Binder mutations against bacterial indole-3-glycerol phosphate synthase

The target is bacterial indole-3-glycerol phosphate synthase.

Target sequence: MLETIVSYKRLEVDELRRSVGPAIVRAVEAGPLSPVRSLAAALRNRRRGVALIAEAKKASPSKGVIREGFDPVDVALAYRAAAVDAVSVLTDRPSFLGDRLYLPLFSRIVERPVLRKDFILDPLQLYESRLLGADAVLLIVRALRPEEVGRLLGEAHALGLEALVEVHDERELDVALSAGARIIGINNRDLATFRTDRAVTERLVRSIPNDVLVVSESGIRGPEDVDALGALGVDAVLVGEYLMRQPDLVRAVRALVRETGDDSEDRPAADRSFRRGAAR

Starting minibinder: MTPQEQALVKLAAFFMESFNMTKEEIKKAARELGKEVQGNRPASRIAERLADGDFDVDKILDLIDEIIEEYPEFRNIFLYIAMKLRRARR

Predicted complex (target, then binder):
Amino acid sequence: MLETIVSYKRLEVDELRRSVGPAIVRAVEAGPLSPVRSLAAALRNRRRGVALIAEAKKASPSKGVIREGFDPVDVALAYRAAAVDAVSVLTDRPSFLGDRLYLPLFSRIVERPVLRKDFILDPLQLYESRLLGADAVLLIVRALRPEEVGRLLGEAHALGLEALVEVHDERELDVALSAGARIIGINNRDLATFRTDRAVTERLVRSIPNDVLVVSESGIRGPEDVDALGALGVDAVLVGEYLMRQPDLVRAVRALVRETGDDSEDRPAADRSFRRGAAR
Amino acid sequence: MTPQEQALVKLAAFFMESFNMTKEEIKKAARELGKEVQGNRPASRIAERLADGDFDVDKILDLIDEIIEEYPEFRNIFLYIAMKLRRARR
């Protein structure tokens, strides 16, 4: 599946280069551009023990359509009303029924950092992301050669973007850390089998330096999962399918982060004592 | 967000869909858009032109230039829309 997506994504980039790509590059270089909202700052300054990156996702390759009545404006307004810490927006159309123009829409409505959830293979996509109002981009280690991870990360930073660098195992984590990743996404879903296993997060988080932010992705099914991940030192969770299946998104977000209960007094910040470089 | 800025969000969403629509679909959607963007003069004028079947890209681009001038925080999205419109002009 990943190979199929990467294949059509390269064709998409080629088409972008032949069409509006050169104009995009010129516009970004000429400026001025709207300031980026730091994803890292939003996750560090969260009011909760574990930050929430709320995802807008109509469909996925494994599940098909997840939210039948998906309306990006309605989702963005709900996430704003629920005061989510950041949003993740699918921009891949063939596999996720996303749209790149969701980026400026969510940026303007939610007024929180926006992560472009797509398959970044080429610097042109970084220019496009910056122009459309993304604050951060997804870099998937499994989709890239190790030197490409470093190059794309550096180019994203040069444009003022941040990156969520997604890893699935110890080898990919080593690549991400060696490239200088500042925000690591641990994807609990096996891309070959589509099974989710939070033991992946537990194993990997121990090897992540304390000054690197950790996001756990996939398999979050309720507030108890968020609590468990916080106890492992996870700074944020990225939640899509669980929220997209809910008829009342505001209520669902509040329940997920326990804002409707009085448990906030019993929820310490993420316990980073399990992480590399933590003080004894 | 002011009502004038909310109108711009709705106009941007309209363009997001319109690049995959037929001209007849665009006219119909533009009539509905017009009800939602009355508080923003250049957005209303774009909706009116498209609802009347006036697809003159240069006139639409002039109105987008007005939007960018008056609302610089929307520059990026409307600059991107303008790039797409120029490509489609032929």

All structures and binding outcomes here are computed predictions, not measurements.

Problem: The starting design is the first incumbent, the one to beat. Its M83, in helix 5, rests against target V20, A23, I24 and L131. Does M83Y sacrifice binding strength?

Solution: Yes, predicted strength is sacrificed, and the incumbent stays. The variant has no reliable pose, but a rigid aromatic ring may fit this nonpolar patch less well than flexible methionine.

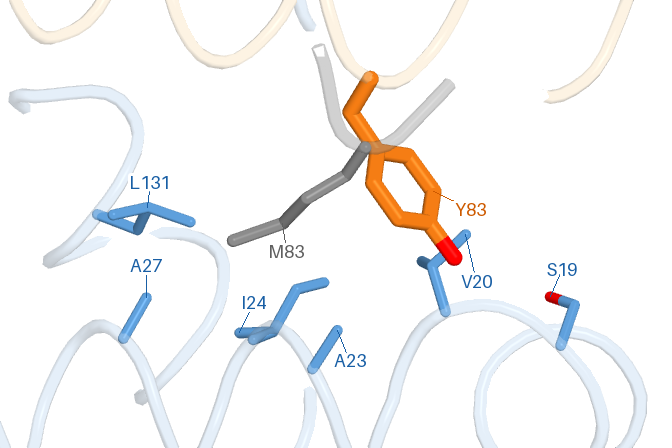
M83Y near target V20, A23, I24 and L131, with the old side chain gray, the new one orange and target residues blue. Only one of the repeated predictions is pictured each time, with dashes for its possible hydrogen bonds; only those that persist from model to model count as bonds in the text.

Problem: Binder N76, also in helix 5, hydrogen-bonds to the backbone of target L131, a residue that binder M83 touches too. What's the likely effect of N76M/M83V?

Solution: Likely a loss in binding, so neither mutation is kept. The binder's placement is uncertain. Methionine cannot donate asparagine's hydrogen bond, and valine may be too short for the patch, so either could be responsible.

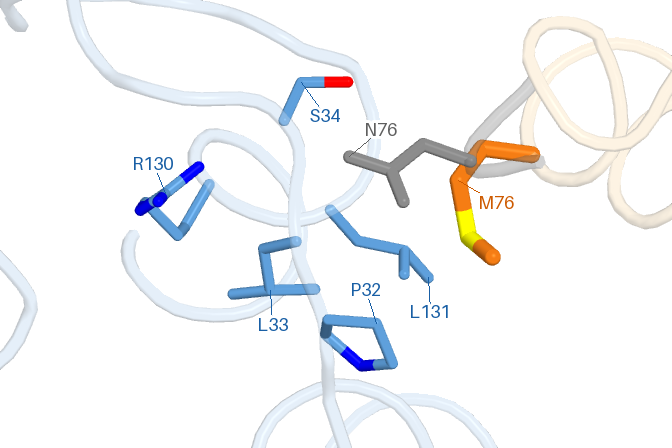
N76M near target P32, L33, S34 and L131.

Problem: Binder E5, in helix 1, forms a salt bridge with target R108, which binder loop residue F74 also touches. What does E5K/F74W do to affinity for the target?

Solution: It leaves predicted affinity about unchanged, and the incumbent stands. K5 finds no lasting partner, while W74 still lies against R108. The salt bridge may be dispensable, unless the larger ring offsets its loss.

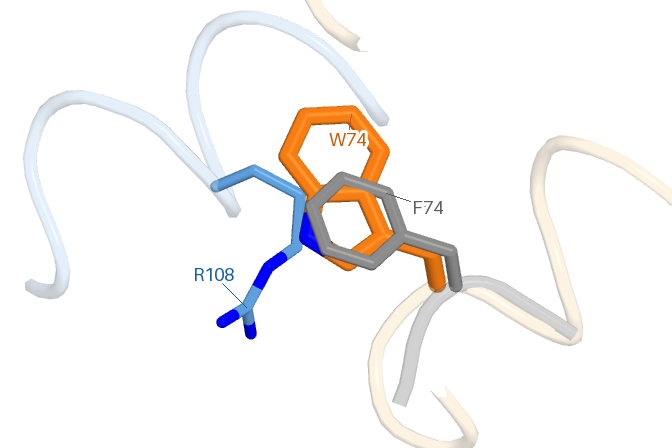
F74W beside target R108.

Problem: Binder Y80, in helix 5, sits among target I24, L101 and L132 and hydrogen-bonds to target E128. Does Y80W sacrifice binding strength?

Solution: Yes, modelled strength falls, and the mutation is dropped. No dependable pose emerges. Tryptophan is bulkier and lacks the hydroxyl, so it may spoil both the fit and the hydrogen bond.

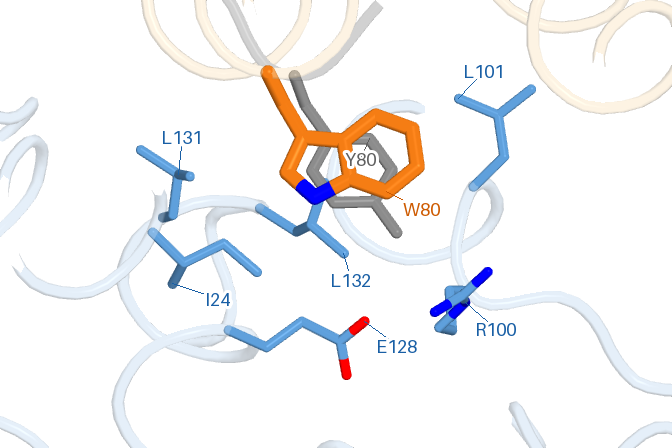
Y80W among target I24, L101, E128 and L132.

Problem: This step returns to binder N76 and its hydrogen bond to the target's L131 backbone. What's the likely effect of N76D?

Solution: Likely no real change, so N76 remains. D76 hydrogen-bonds to target S34 instead, and one polar contact plausibly stands in for the other.

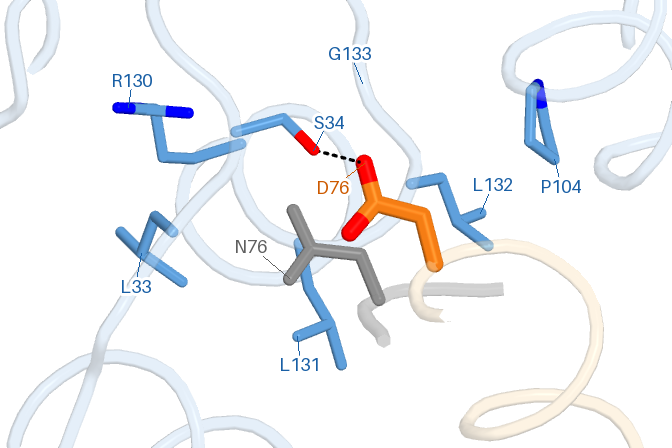
N76D near target L33, S34 and L131.

Problem: Binder Y80 touches both nonpolar target side chains and the acidic target E128. What does Y80K do to affinity?

Solution: It lowers predicted affinity sharply, and Y80 stays. The variant cannot be placed with confidence. Lysine could in principle pair with E128, but probably cannot replace the ring's packing against I24, L101 and L132.

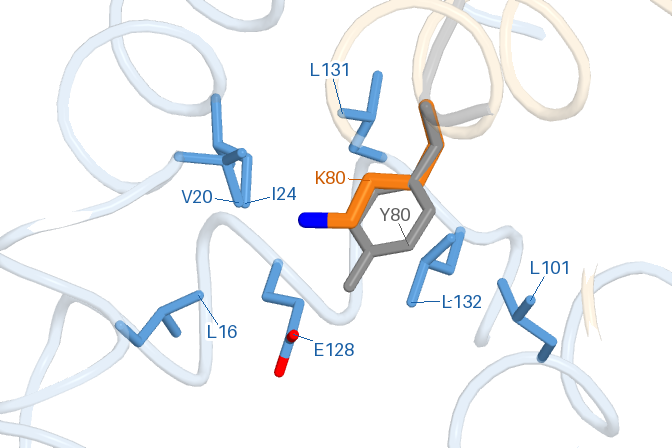
Y80K, laid onto the earlier design's pose, near target I24, L101, E128 and L132.

Problem: Binder L63, in helix 4, makes no consistent contact with the target. Does L63I sacrifice binding strength?

Solution: No, predicted strength is roughly preserved, and the incumbent is unchanged. I63 does not engage the target either, which probably explains why this conservative swap matters little.

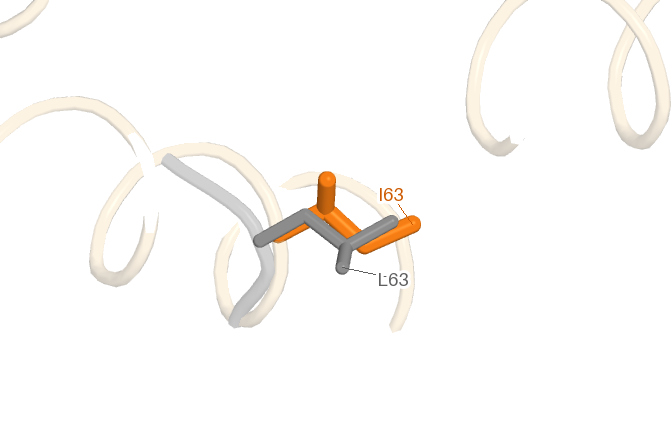
L63I, with no target residue close enough to draw.

Problem: Binder M16, in helix 1, lies against target D99, L101 and Y102. What's the likely effect of M16A?

Solution: Likely a large gain in binding, and this variant becomes the incumbent. A16 touches only L101, while binder N20 now reaches target R93. Methionine may have been crowding the surface, with alanine letting the helix settle more comfortably.

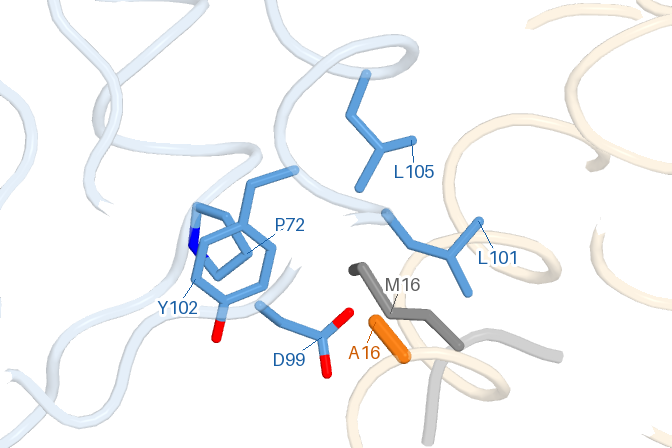
M16A near target D99, L101 and Y102.

Problem: In the new incumbent, loop residue F74 still leans on target R108. What does F74Q do to affinity?

Solution: It lowers computed affinity greatly, so F74 is retained. There is no trustworthy pose to inspect. An aromatic face suits arginine's flat, charged end, which could explain why tryptophan is tolerated in E5K/F74W while glutamine is not.

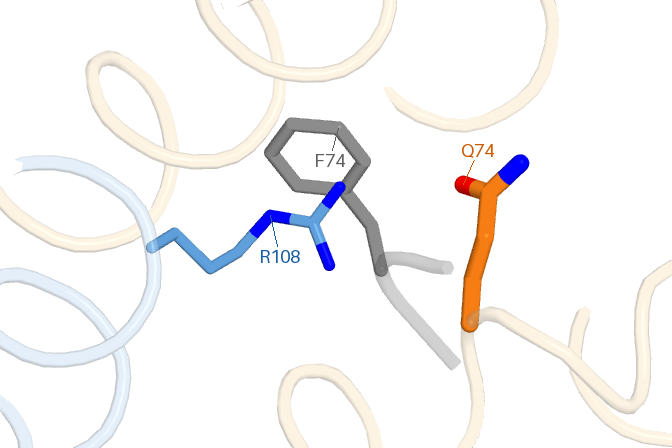
F74Q beside target R108.

Problem: In binder helix 1, Q6 has no stable target contact and N20 touches target R93. Does Q6R/N20Y sacrifice binding strength?

Solution: No, predicted strength improves, and both mutations join the incumbent. R6 remains unengaged, while Y20 rests on R93. Binder E17 gains a salt bridge with R93, and binder V9 gains contact with target L105. A ring against arginine is a plausible cause, but this step does not separate the two mutations.

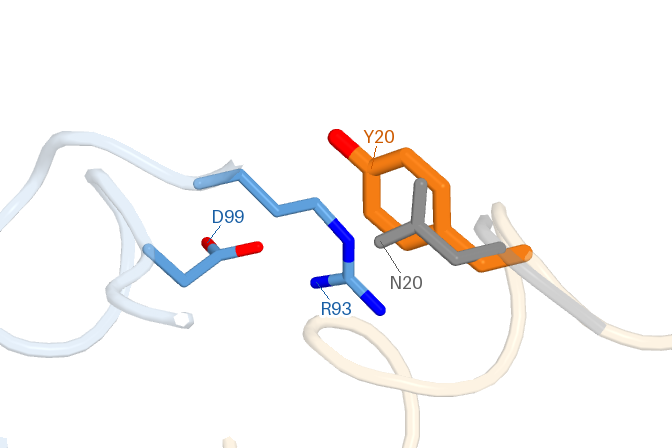
N20Y near target R93 and D99.

Problem: Binder Y20 now lies against the positively charged target R93. What's the likely effect of Y20D?

Solution: Likely a large loss in binding, so Y20 stays. D20 forms a salt bridge with R93, and binder R87 gains one with target E15, but binder E17 loses its bridge to R93. Charge pairing at position 20 seems a poor substitute for the ring's broad surface.

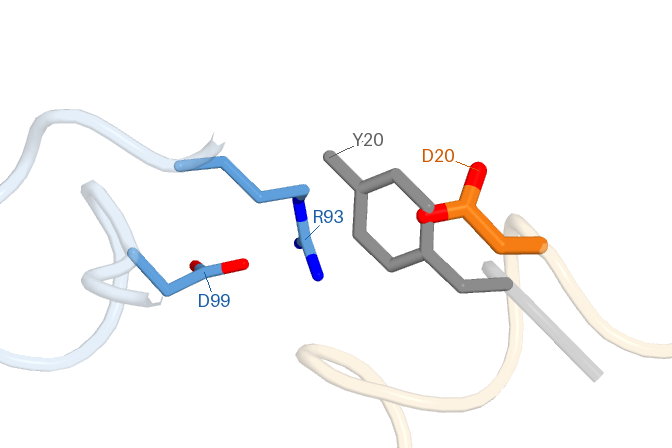
Y20D near target R93 and D99.

Problem: Binder A12, in helix 1, only grazes target L101 and L105. What does A12I do to affinity?

Solution: It raises predicted affinity, and the mutation is carried forward. I12 nestles against both leucines, probably filling space that alanine leaves open. Binder A16 adds contacts with target D99 and Y102, and binder Y20 hydrogen-bonds to D99, although binder V9 loses touch with target V73.

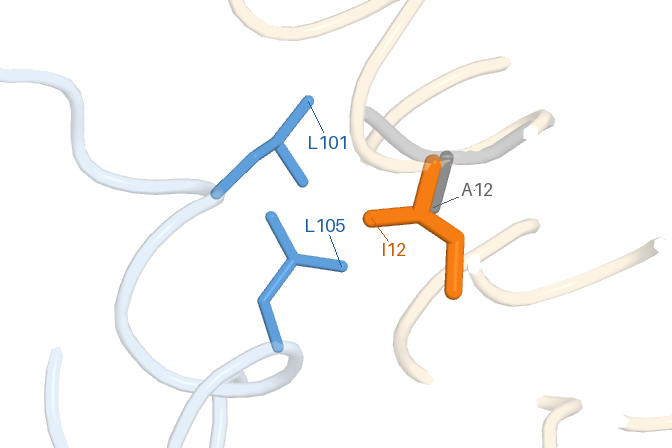
A12I beside target L101 and L105.

Problem: Binder I12 contacts target L101 and L105, and binder I77, in helix 5, sits on target P104. Does I12M/I77N sacrifice binding strength?

Solution: No, expected strength is about the same, and the incumbent keeps both isoleucines. M12 touches P104 and L105, while N77 stays on P104 and hydrogen-bonds to target R108. Binder M1 and the backbone of binder E73 also reach R108, and binder Y80 shifts its packing from target L131 to E128. The mutations may each be neutral or may cancel out.

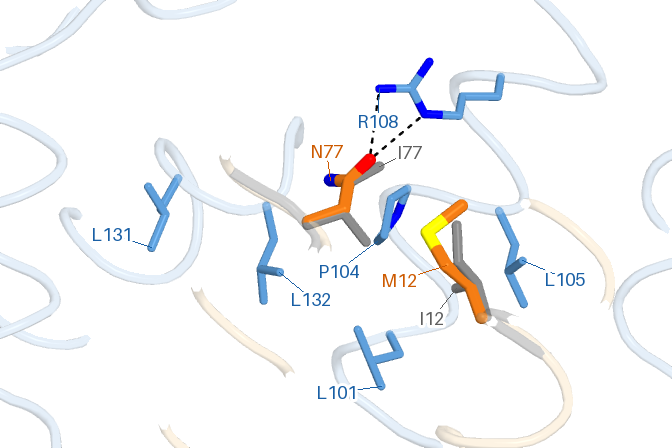
I12M/I77N near target L101, P104, L105 and R108.

Problem: The incumbent's Y80 contacts target I24, L101, L131 and L132 and hydrogen-bonds to target E128. What's the likely effect of Y80I?

Solution: Likely a loss in binding, and the incumbent holds. I80 keeps only L131 and L132. Binder I12 loses target L101 and binder M83 loses target I24, although binder E5 regains its salt bridge with target R108. Taken with Y80W and Y80K, this suggests that the site favors tyrosine's particular combination of shape and hydroxyl.

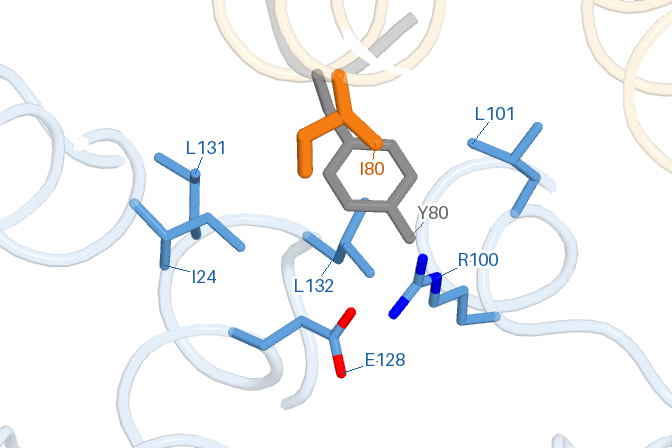
Y80I among target I24, L101, E128, L131 and L132.

The best design overall carries Q6R/A12I/M16A/N20Y. It has a confidently modelled interface and is predicted to bind far better than the start.

Final sequence: MTPQERALVKLIAFFAESFYMTKEEIKKAARELGKEVQGNRPASRIAERLADGDFDVDKILDLIDEIIEEYPEFRNIFLYIAMKLRRARR

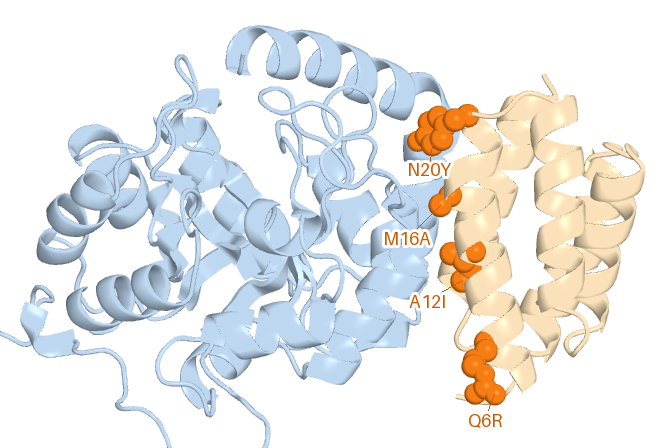
The whole final complex, with the target pale blue, the binder pale orange and the side chains that differ from the start as orange spheres.

The predictions favor a binder that covers the target's nonpolar surface with helices 1 and 5 and sets aromatic rings against the nearby arginines. On binder helix 5, that means tyrosine at 80, reaching the target's leucines and E128, and methionine at 83 against target V20, A23 and I24. Binder loop position 74 does best with a ring against target R108.

On binder helix 1, they favor a sizeable nonpolar side chain at 12 for target L101 and L105, a small one at 16, and tyrosine at 20 against target R93 and D99, with binder E17 pairing with R93. Binder positions 5, 63 and 77 appear more tolerant, though 5 and 77 change only alongside other mutations, and position 76 accepts asparagine or aspartate. The predictions argue against methionine at 16, tyrosine at 83, replacing Y80, and trading the rings at 20 or 74 for smaller polar side chains, even when a salt bridge results.